Client: What surface does this 94-residue minibinder cover on its target, a polyketide cyclase from Micromonosporaceae?

Target sequence: MEFTATTTSTASKAACWAVLTDIADWPNWTASITAIAPVDAPELAVGRRYRLTQPGMPVLTWTVTKLDEGESFDWEARSPGVRTLGWHRISPDGEGTRIDIGVRQTGPLAWLFGLLGGAKTRRFMTMEAAGLKAAGESR

Starting binder: DDLRELLSLLLRMEDMDPDEAYDLLDENAPRLEEIASSITADDLAKNFNADEKRLFMRVFYLIFVRAAKDSDDEEIADSADQQFYQFFSDLFDQ

Structure prediction before any mutation:
Amino acid sequence: MEFTATTTSTASKAACWAVLTDIADWPNWTASITAIAPVDAPELAVGRRYRLTQPGMPVLTWTVTKLDEGESFDWEARSPGVRTLGWHRISPDGEGTRIDIGVRQTGPLAWLFGLLGGAKTRRFMTMEAAGLKAAGESR
Amino acid sequence: DDLRELLSLLLRMEDMDPDEAYDLLDENAPRLEEIASSITADDLAKNFNADEKRLFMRVFYLIFVRAAKDSDDEEIADSADQQFYQFFSDLFDQ
């Protein structure tokens, strides 16, 4: 099951990327995230892990699986019977920036996680995209 | 309808070994994704009676624990009970 959120910003790609990759600051610009703490080290890099707390959701550890500096990063969380891939993409939109955020769930229980948490997941991703836009535009 | 199909599947799984039930869910994944796209958690809460809600929770607890055993990650296996209660505890309180 897959969910996506897309928005555009007047901020530069570099400004949006700086906001996105400052992982520790995420709770300050989106209410969808209560806390995020590095498990290893704070710098965003492939293999880094973060414990993410969101309102009314299980506390999950997300592992960075892909990082294209200035462009995108992906991370993955695992739960019983499901793998959740999250991606964040920053691309040009004229002189501004297009922001794409997505989640894809796979595994024997992915349908169940989508049924029980899908609406909340969509709402949180919309808040994240809007928060990133606003934070980028404030820099 | 999709809710009745889901309930029928629950009744079949009631007496299954968790391994068999987990395989059944995996075999039916495409159809279950269609059902999950057409109904909501609120539809379950509104349309399942108390016995059906208890059956849902009992069956999926066993399957959730079974699914955690497939993980190579001890953190997933060790946190399965917590994740289940966090994710399911409010399902029928709304």
């Amino acid at each position: 099951m897959e969910f996506t959120a897309t928005t555009t910003s007047t901020a530069s790609k570099a400004a949006c990327w700086a906001v996105l990759t400052d992982i520790a600051d995420w709770p300050n610009w989106t209410a969808s995230i209560t806390a995020i703490a590095p498990v290893d080290a704070p710098e965003l890099a492939v293999g880094r892990r973060y414990r993410l707390t969101q309102p009314g959701m299980p506390v999950l550890t997300w592992t960075v699986t892909k990082l294209d500096e200035g462009e995108s990063f992906d991370w993955e969380a695992r739960s019983p019977g499901v793998r959740t891939l999250g991606w964040h993409r920053i691309s040009p939109d004229g002189e501004g920036t297009r922001i794409d955020i997505g989640v894809r769930q796979t595994g024997p229980l992915a349908w169940l996680f989508g049924l029980l948490g899908g609406a909340k997941t969509r709402r949180f991703m919309t808040m994240e995209a809007a928060g990133l836009k606003a934070a980028g535009e404030s820099r | 309808d999709d809710l009745r199909e889901l309930l029928s599947l629950l009744l079949r799984m009631e007496d299954m070994d968790p391994d068999e039930a987990y395989d059944l869910l995996d075999e039916n994944a495409p159809r279950l994704e269609e059902i999950a796209s057409s109904i909501t958690a609120d539809d379950l809460a509104k349309n399942f009676n108390a016995d059906e809600k208890r059956l849902f929770m009992r069956v999926f607890y066993l399957i959730f624990v079974r699914a955690a055993k497939d993980s190579d990650d001890e953190e997933i296996a060790d946190s399965a009970d917590q994740q289940f209660y966090q994710f399911f505890s409010d399902l029928f309180d709304q």

Consultant: A largely hydrophobic one. It includes the target's helical stretch around W111, L112, F113, L115 and L116, and loops carrying P58, P80, P108 and L109, with charged R51 and R78 nearby. All structures and outcomes here come from computation, not measurement. Each candidate mutates the template, meaning the best binder so far, and is compared with it.

Client: How does F64A rate: helpful, harmful or neutral?

Consultant: Harmful, by prediction. F64, in the binder's fourth helix, rests against target P80 and F113. Alanine only grazes P80 and L109 and loses F113, so it probably leaves a hydrophobic space unfilled. The starting binder remains the template.

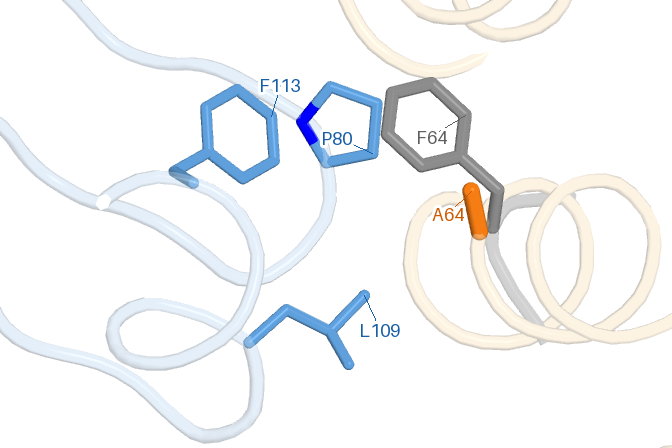
F64A near target P80, L109 and F113, with the old side chain gray, the new one orange and target residues blue. Here and below, any dashes link polar atoms that lie close in one sampled model; the text counts only contacts that most of the models share.

Client: Suppose I claim F60S makes a better binder. Do you agree?

Consultant: Agreed, it is predicted to bind better. Also in the fourth helix, F60 lies against target W111 and L112, and serine keeps only L112. However, binder F64 and A67 now reach target L109, and binder F56 reaches L115. Removing the ring may let its neighbors settle closer. F60S enters the template.

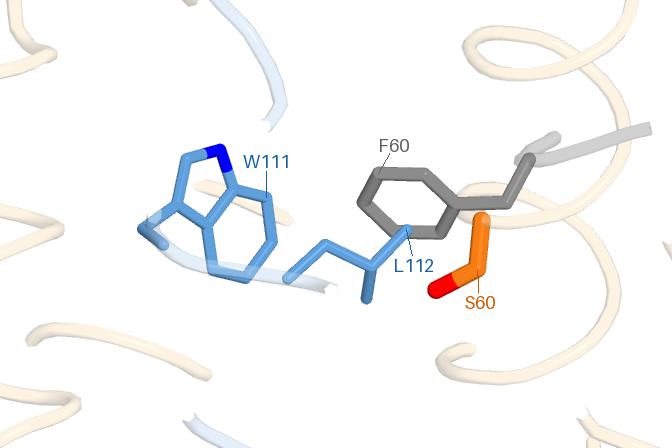
F60S beside target W111 and L112.

Client: Does E33F cost us any binding?

Consultant: No, predicted binding holds. Glutamate in the binder's second helix already touches target M1 and W111. Phenylalanine adds A110 without a clear benefit, so E33 stays.

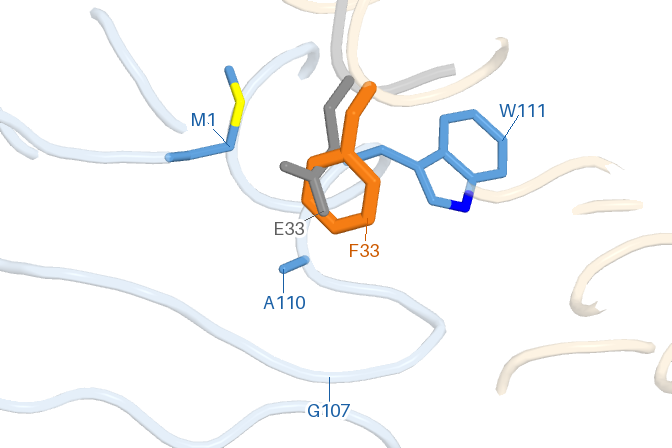
E33F with target M1, G107, A110 and W111.

Client: Does E75M help or hurt?

Consultant: Neither, in the model. E75, in the binder's fifth helix, forms a salt bridge with target R51, while methionine finds no lasting partner. The bridge seems to contribute little, perhaps because water competes for both charges. The template is unchanged.

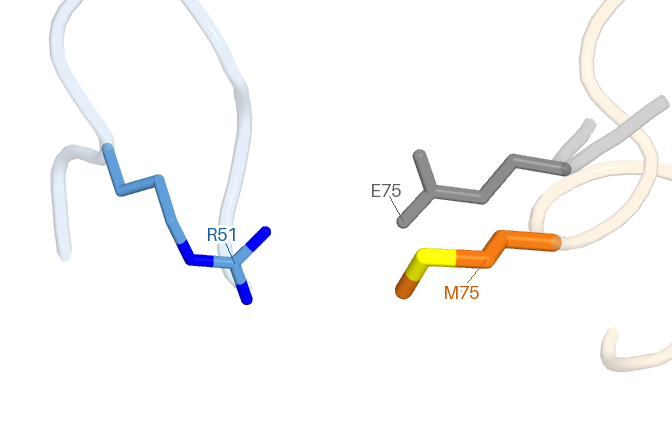
E75M and target R51.

Client: Would I39M be a stronger or a weaker candidate?

Consultant: Neither; the predictions look equivalent. From the loop after the binder's second helix, both side chains lean on target L115. Either hydrophobic shape apparently serves, and I39 stays.

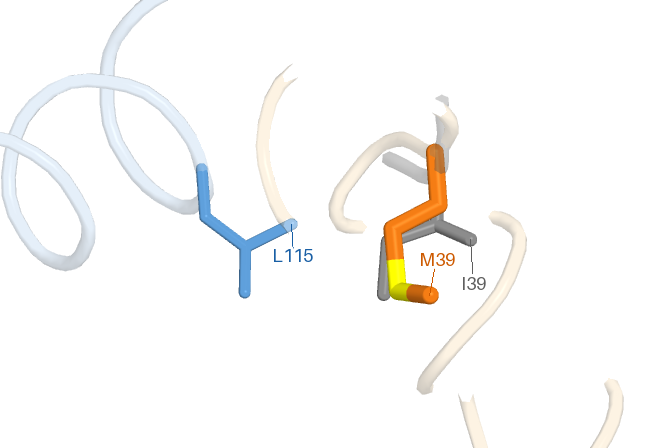
I39M next to target L115.

Client: Does M57R render the binder less effective?

Consultant: No, it is expected to be about equally effective. At position 57 of the binder, in the fourth helix, neither methionine nor arginine engages the target steadily. Binder F64 slips off target L109 and binder Q86 off P58, with no evident penalty. The mutation is not kept.

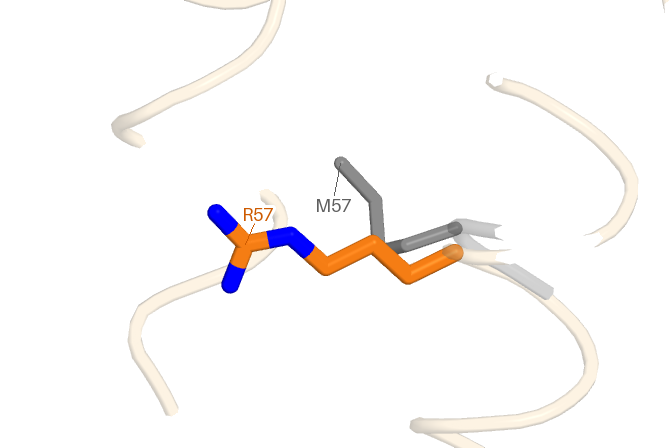
M57R on the binder, with no target residue close enough to draw.

Client: How would you rate E33L?

Consultant: Neutral, as computed. Like phenylalanine, leucine retains target M1 and W111 and adds A110. Extra hydrophobic contact seems to earn little at this spot, so the template keeps its glutamate.

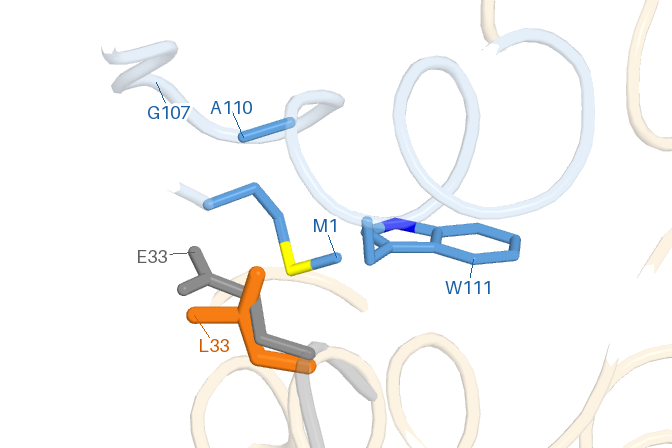
E33L with target M1, G107, A110 and W111.

Client: Agree or disagree: L25V binds better than the template?

Consultant: Agree, on the prediction. L25, in the binder's second helix, touches target P108, L109 and W111, and the shorter valine touches only W111. Binder Y22 picks up L109, while binder L6 leaves W111. Trimming may make room for the tyrosine, though the contacts do not settle the cause. L25V is carried forward.

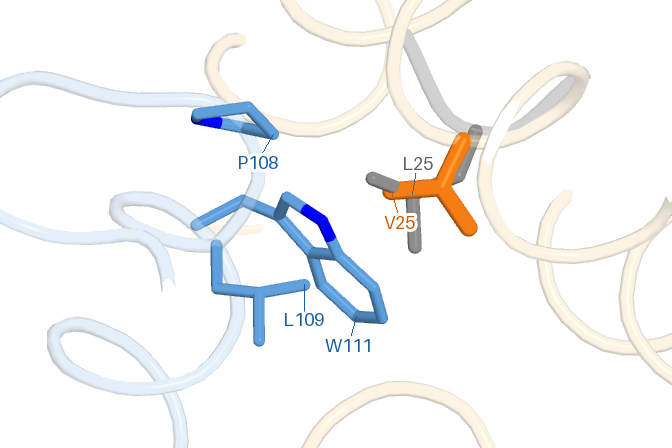
L25V near target P108, L109 and W111.

Client: Do E27R and F88L together cost us anything?

Consultant: Yes, predicted binding drops. Position 27, in the binder's second helix, has no steady target partner with either charge. F88, in the fifth, spans target F113 and L116, but leucine holds only L116. Losing the aromatic pairing is a plausible cause, although the mutations are not separated. Neither is kept.

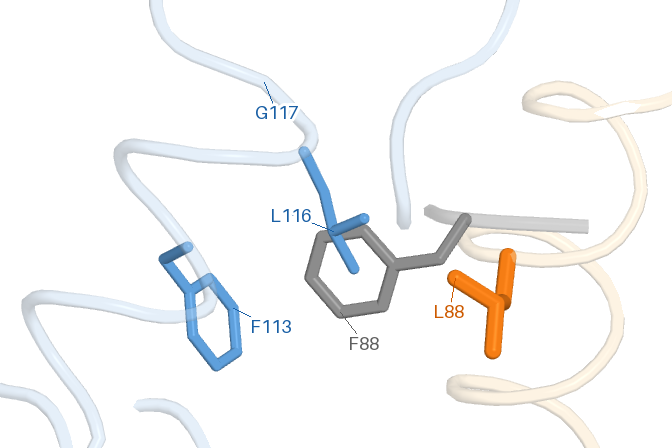
F88L with target F113, L116 and G117.

Client: Does pairing L44V with Q83M help or hurt?

Consultant: It helps, according to the model. In the binder's third helix, valine only brushes target L115, where leucine sat firmly. In the fifth, methionine keeps glutamine's contact with target P58 and adds P80; its flexible, nonpolar chain should suit proline rings. Binder F56 also gains target W111 and L112. The credit cannot be divided, and both mutations join the template.

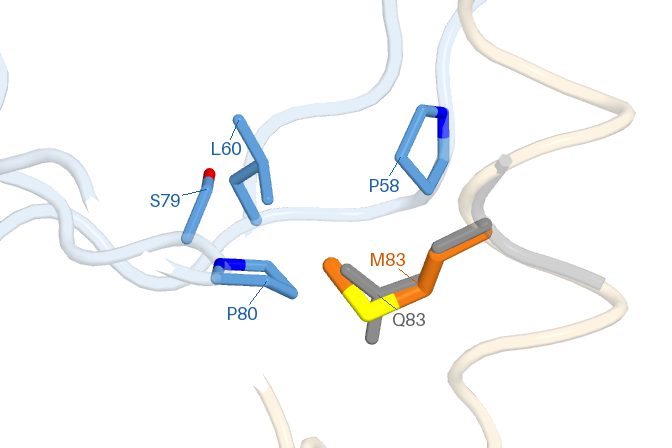
Q83M among target P58, L60, S79 and P80.

Client: Is the candidate with D26R and D73M stronger or weaker?

Consultant: Weaker, the prediction suggests. Position 26, in the binder's second helix, meets target P108 either way. In the loop before the fifth helix, methionine reaches target R78, S79 and P80, where aspartate had no steady contact. Yet binder Y22 loses target L109, binder I63 loses W111, and the salt bridge to R51 breaks. The new contacts may come at the expense of the overall fit. Both mutations are dropped.

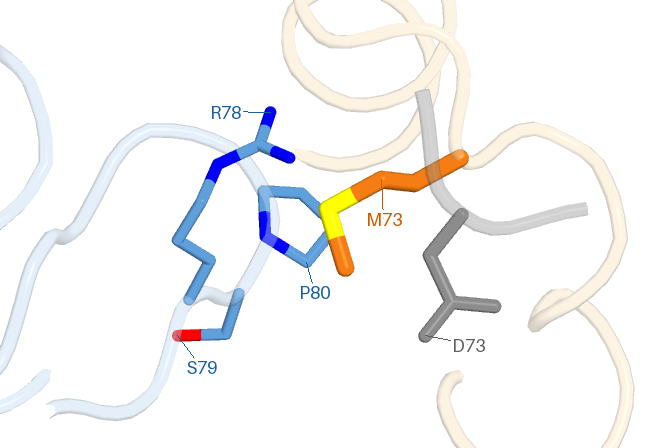
D73M near target R78, S79 and P80, with the old binder laid onto the new pose.

Client: Does F88Y make the binder less effective?

Consultant: Yes, less effective in the model. Tyrosine gives up phenylalanine's hold on target F113 and L116, and binder F87 loses target L60 and S79. A new salt bridge from binder D90 to target K120 does not compensate. The added hydroxyl probably fits poorly among these nonpolar side chains, so F88 stays.

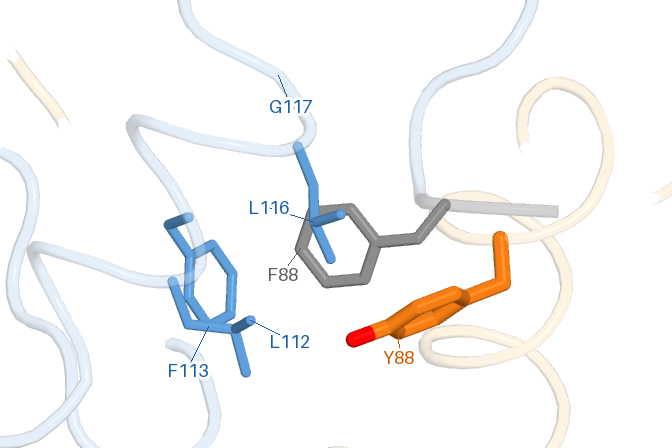
F88Y with target L112, F113, L116 and G117.

Client: What is your rating for S71E with D73M?

Consultant: They are predicted to hurt. Neither of these binder loop positions engages the target steadily in the template. Glutamate now forms a salt bridge with target R78, touches P80 and hydrogen-bonds to the G81 backbone, while methionine again meets R78, S79 and P80. Meanwhile binder I63 loses target W111, A67 loses L109 and E33 loses M1. Gripping here may pull the binder away from its other contacts. The template stands.

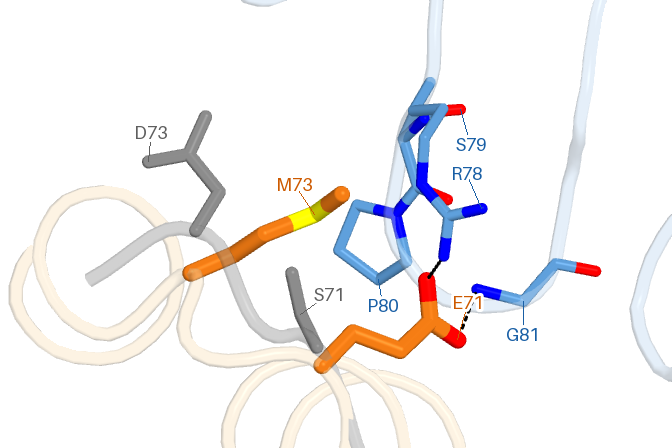
S71E and D73M with target R78, S79, P80 and G81.

Client: Say I claim M83N improves on the template. Do you agree?

Consultant: No, it is predicted to bind far worse. Asparagine keeps target P58 but loses P80, and binder F87, a helical turn away, loses target M57, L60 and S79. Being short and polar, asparagine probably cannot fill the space between the prolines or support that neighboring ring. M83 stays.

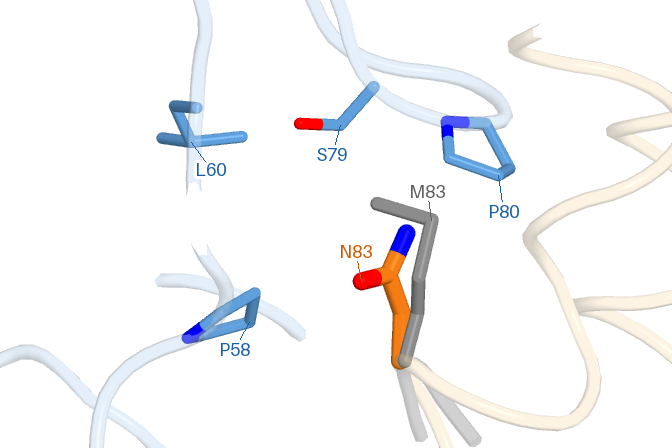
M83N among target P58, L60, S79 and P80.

Client: Is there a binding cost to S37N?

Consultant: None to speak of in the prediction. Serine in the binder's second helix just skims target M1, and asparagine makes fuller contact. That seems to matter little, and the template keeps S37.

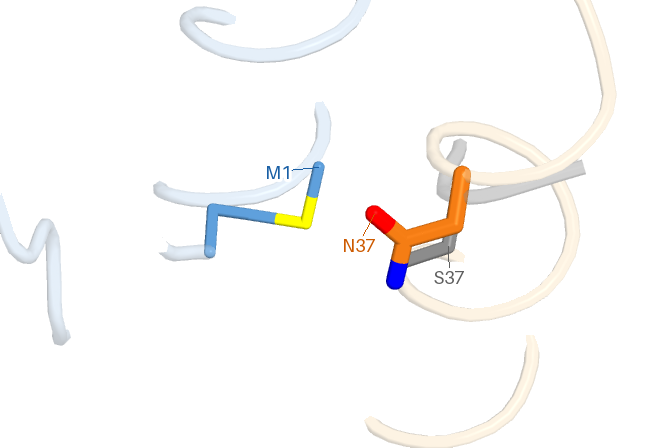
S37N next to target M1.

Client: Do D26R and F64V help or hurt?

Consultant: They hurt the predicted binding. Arginine again preserves the contact with target P108. Valine retains target P80 but loses F113, which binder M83 now touches, and binder F87 loses target P58 and L60. This resembles F64A and suggests valine is too small, though D26R may contribute. Neither is adopted.

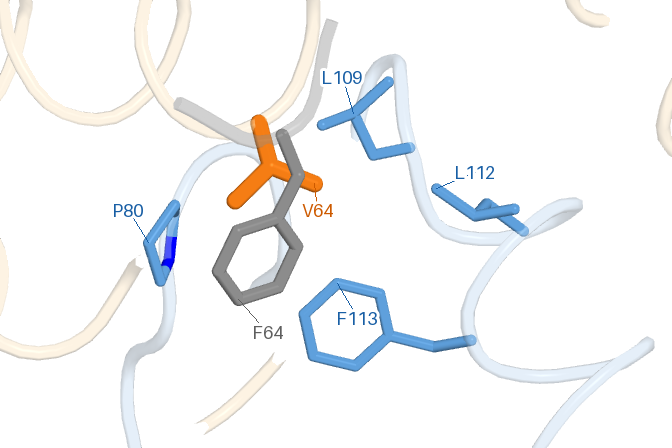
F64V with target P80, L109, L112 and F113.

Client: Would F64V with I76D be stronger or weaker?

Consultant: Weaker, as modelled. Valine again misses target F113. I76, in the binder's fifth helix, lies against target R78 and P80, whereas aspartate hardly reaches them, despite a charge that could complement the arginine. Binder F56 and I63 also lose target W111. Both mutations remove hydrophobic bulk, so either may be responsible. The template is unchanged.

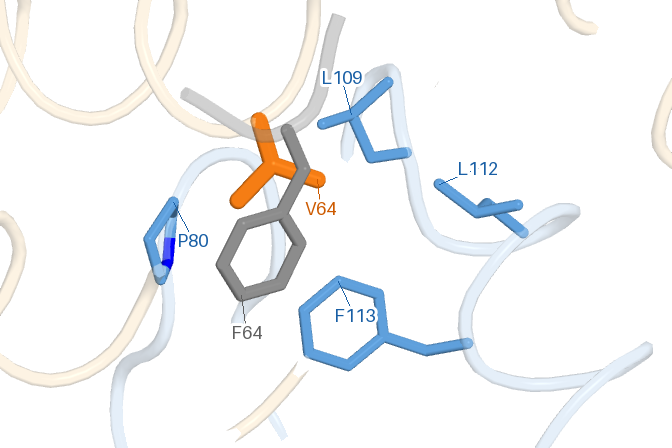
F64V near target P80, L109, L112 and F113.

Client: Does F88W leave the binder less effective?

Consultant: Yes, by the prediction. Tryptophan holds target L116 but loses F113, and binder F56 loses target W111. Leucine, tyrosine and tryptophan all miss F113, which suggests that phenylalanine's particular shape matters more than size or aromaticity alone. F88 stays.

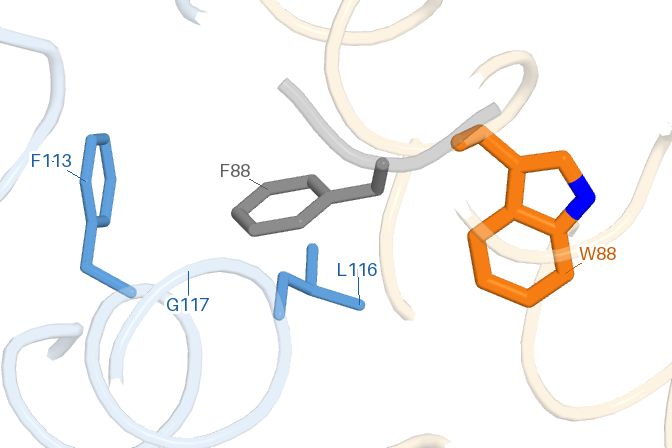
F88W with target F113, L116 and G117.

Client: How do Y22L and D73M rate together?

Consultant: They hurt badly, in the model. Y22, in the binder's second helix, covers target P108 and L109, while leucine merely grazes L109. Methionine again meets target R78, S79 and P80, as contacts with W111 and R51 are lost elsewhere. The drop is larger than with the other D73M pairs, hinting that the tyrosine ring matters, but neither mutation appears alone. Both are left out.

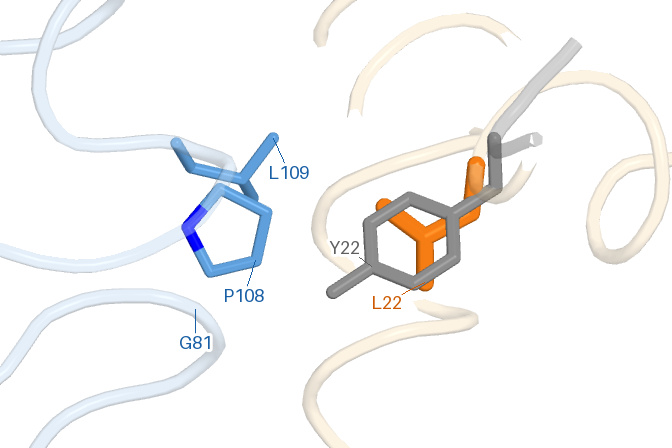
Y22L near target G81, P108 and L109.

Client: Which design comes out best overall?

Consultant: The template carrying L25V, L44V, F60S and Q83M, which is predicted to bind far better than the starting binder.

Final sequence: DDLRELLSLLLRMEDMDPDEAYDLVDENAPRLEEIASSITADDVAKNFNADEKRLFMRVSYLIFVRAAKDSDDEEIADSADQMFYQFFSDLFDQ

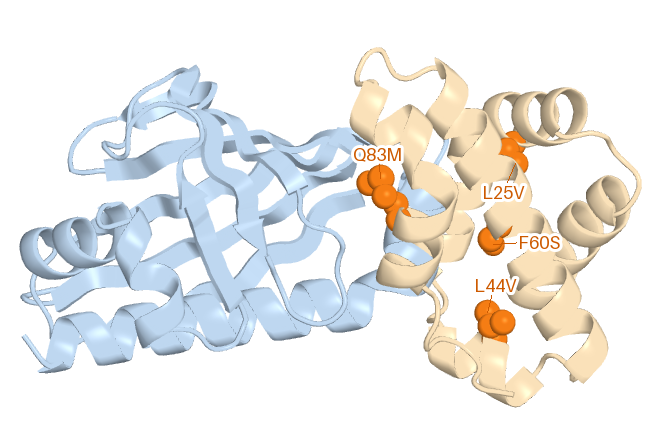
The whole final complex, with the target pale blue, the binder pale orange and side chains that differ from the start as orange spheres.

Client: So what does this target want from a binder?

Consultant: The predictions favor closely fitted hydrophobic packing. They prefer phenylalanine at binder positions 64 and 88, both against target F113, and a long nonpolar side chain such as methionine at 83, between target P58 and P80. Binder F87 beside it, and F56 and I63 against target W111 and L112, also carry the modelled interface, though none of these is mutated. Evidence from paired mutations supports keeping binder Y22 over target P108 and L109 and, less clearly, I76 against R78 and P80.

Smaller residues are favored at binder positions 25 and 60, where valine and serine may let their neighbors pack better. Positions 33, 37, 39, 57 and 75 tolerate the replacements tried without predicted gain.

The predictions argue against shrinking binder F64, replacing F88, or putting a short polar residue at 83. They also discourage chasing new contacts from the binder loop at 71 and 73: every candidate with D73M gains contacts around target P80, loses some at W111, and is expected to bind worse.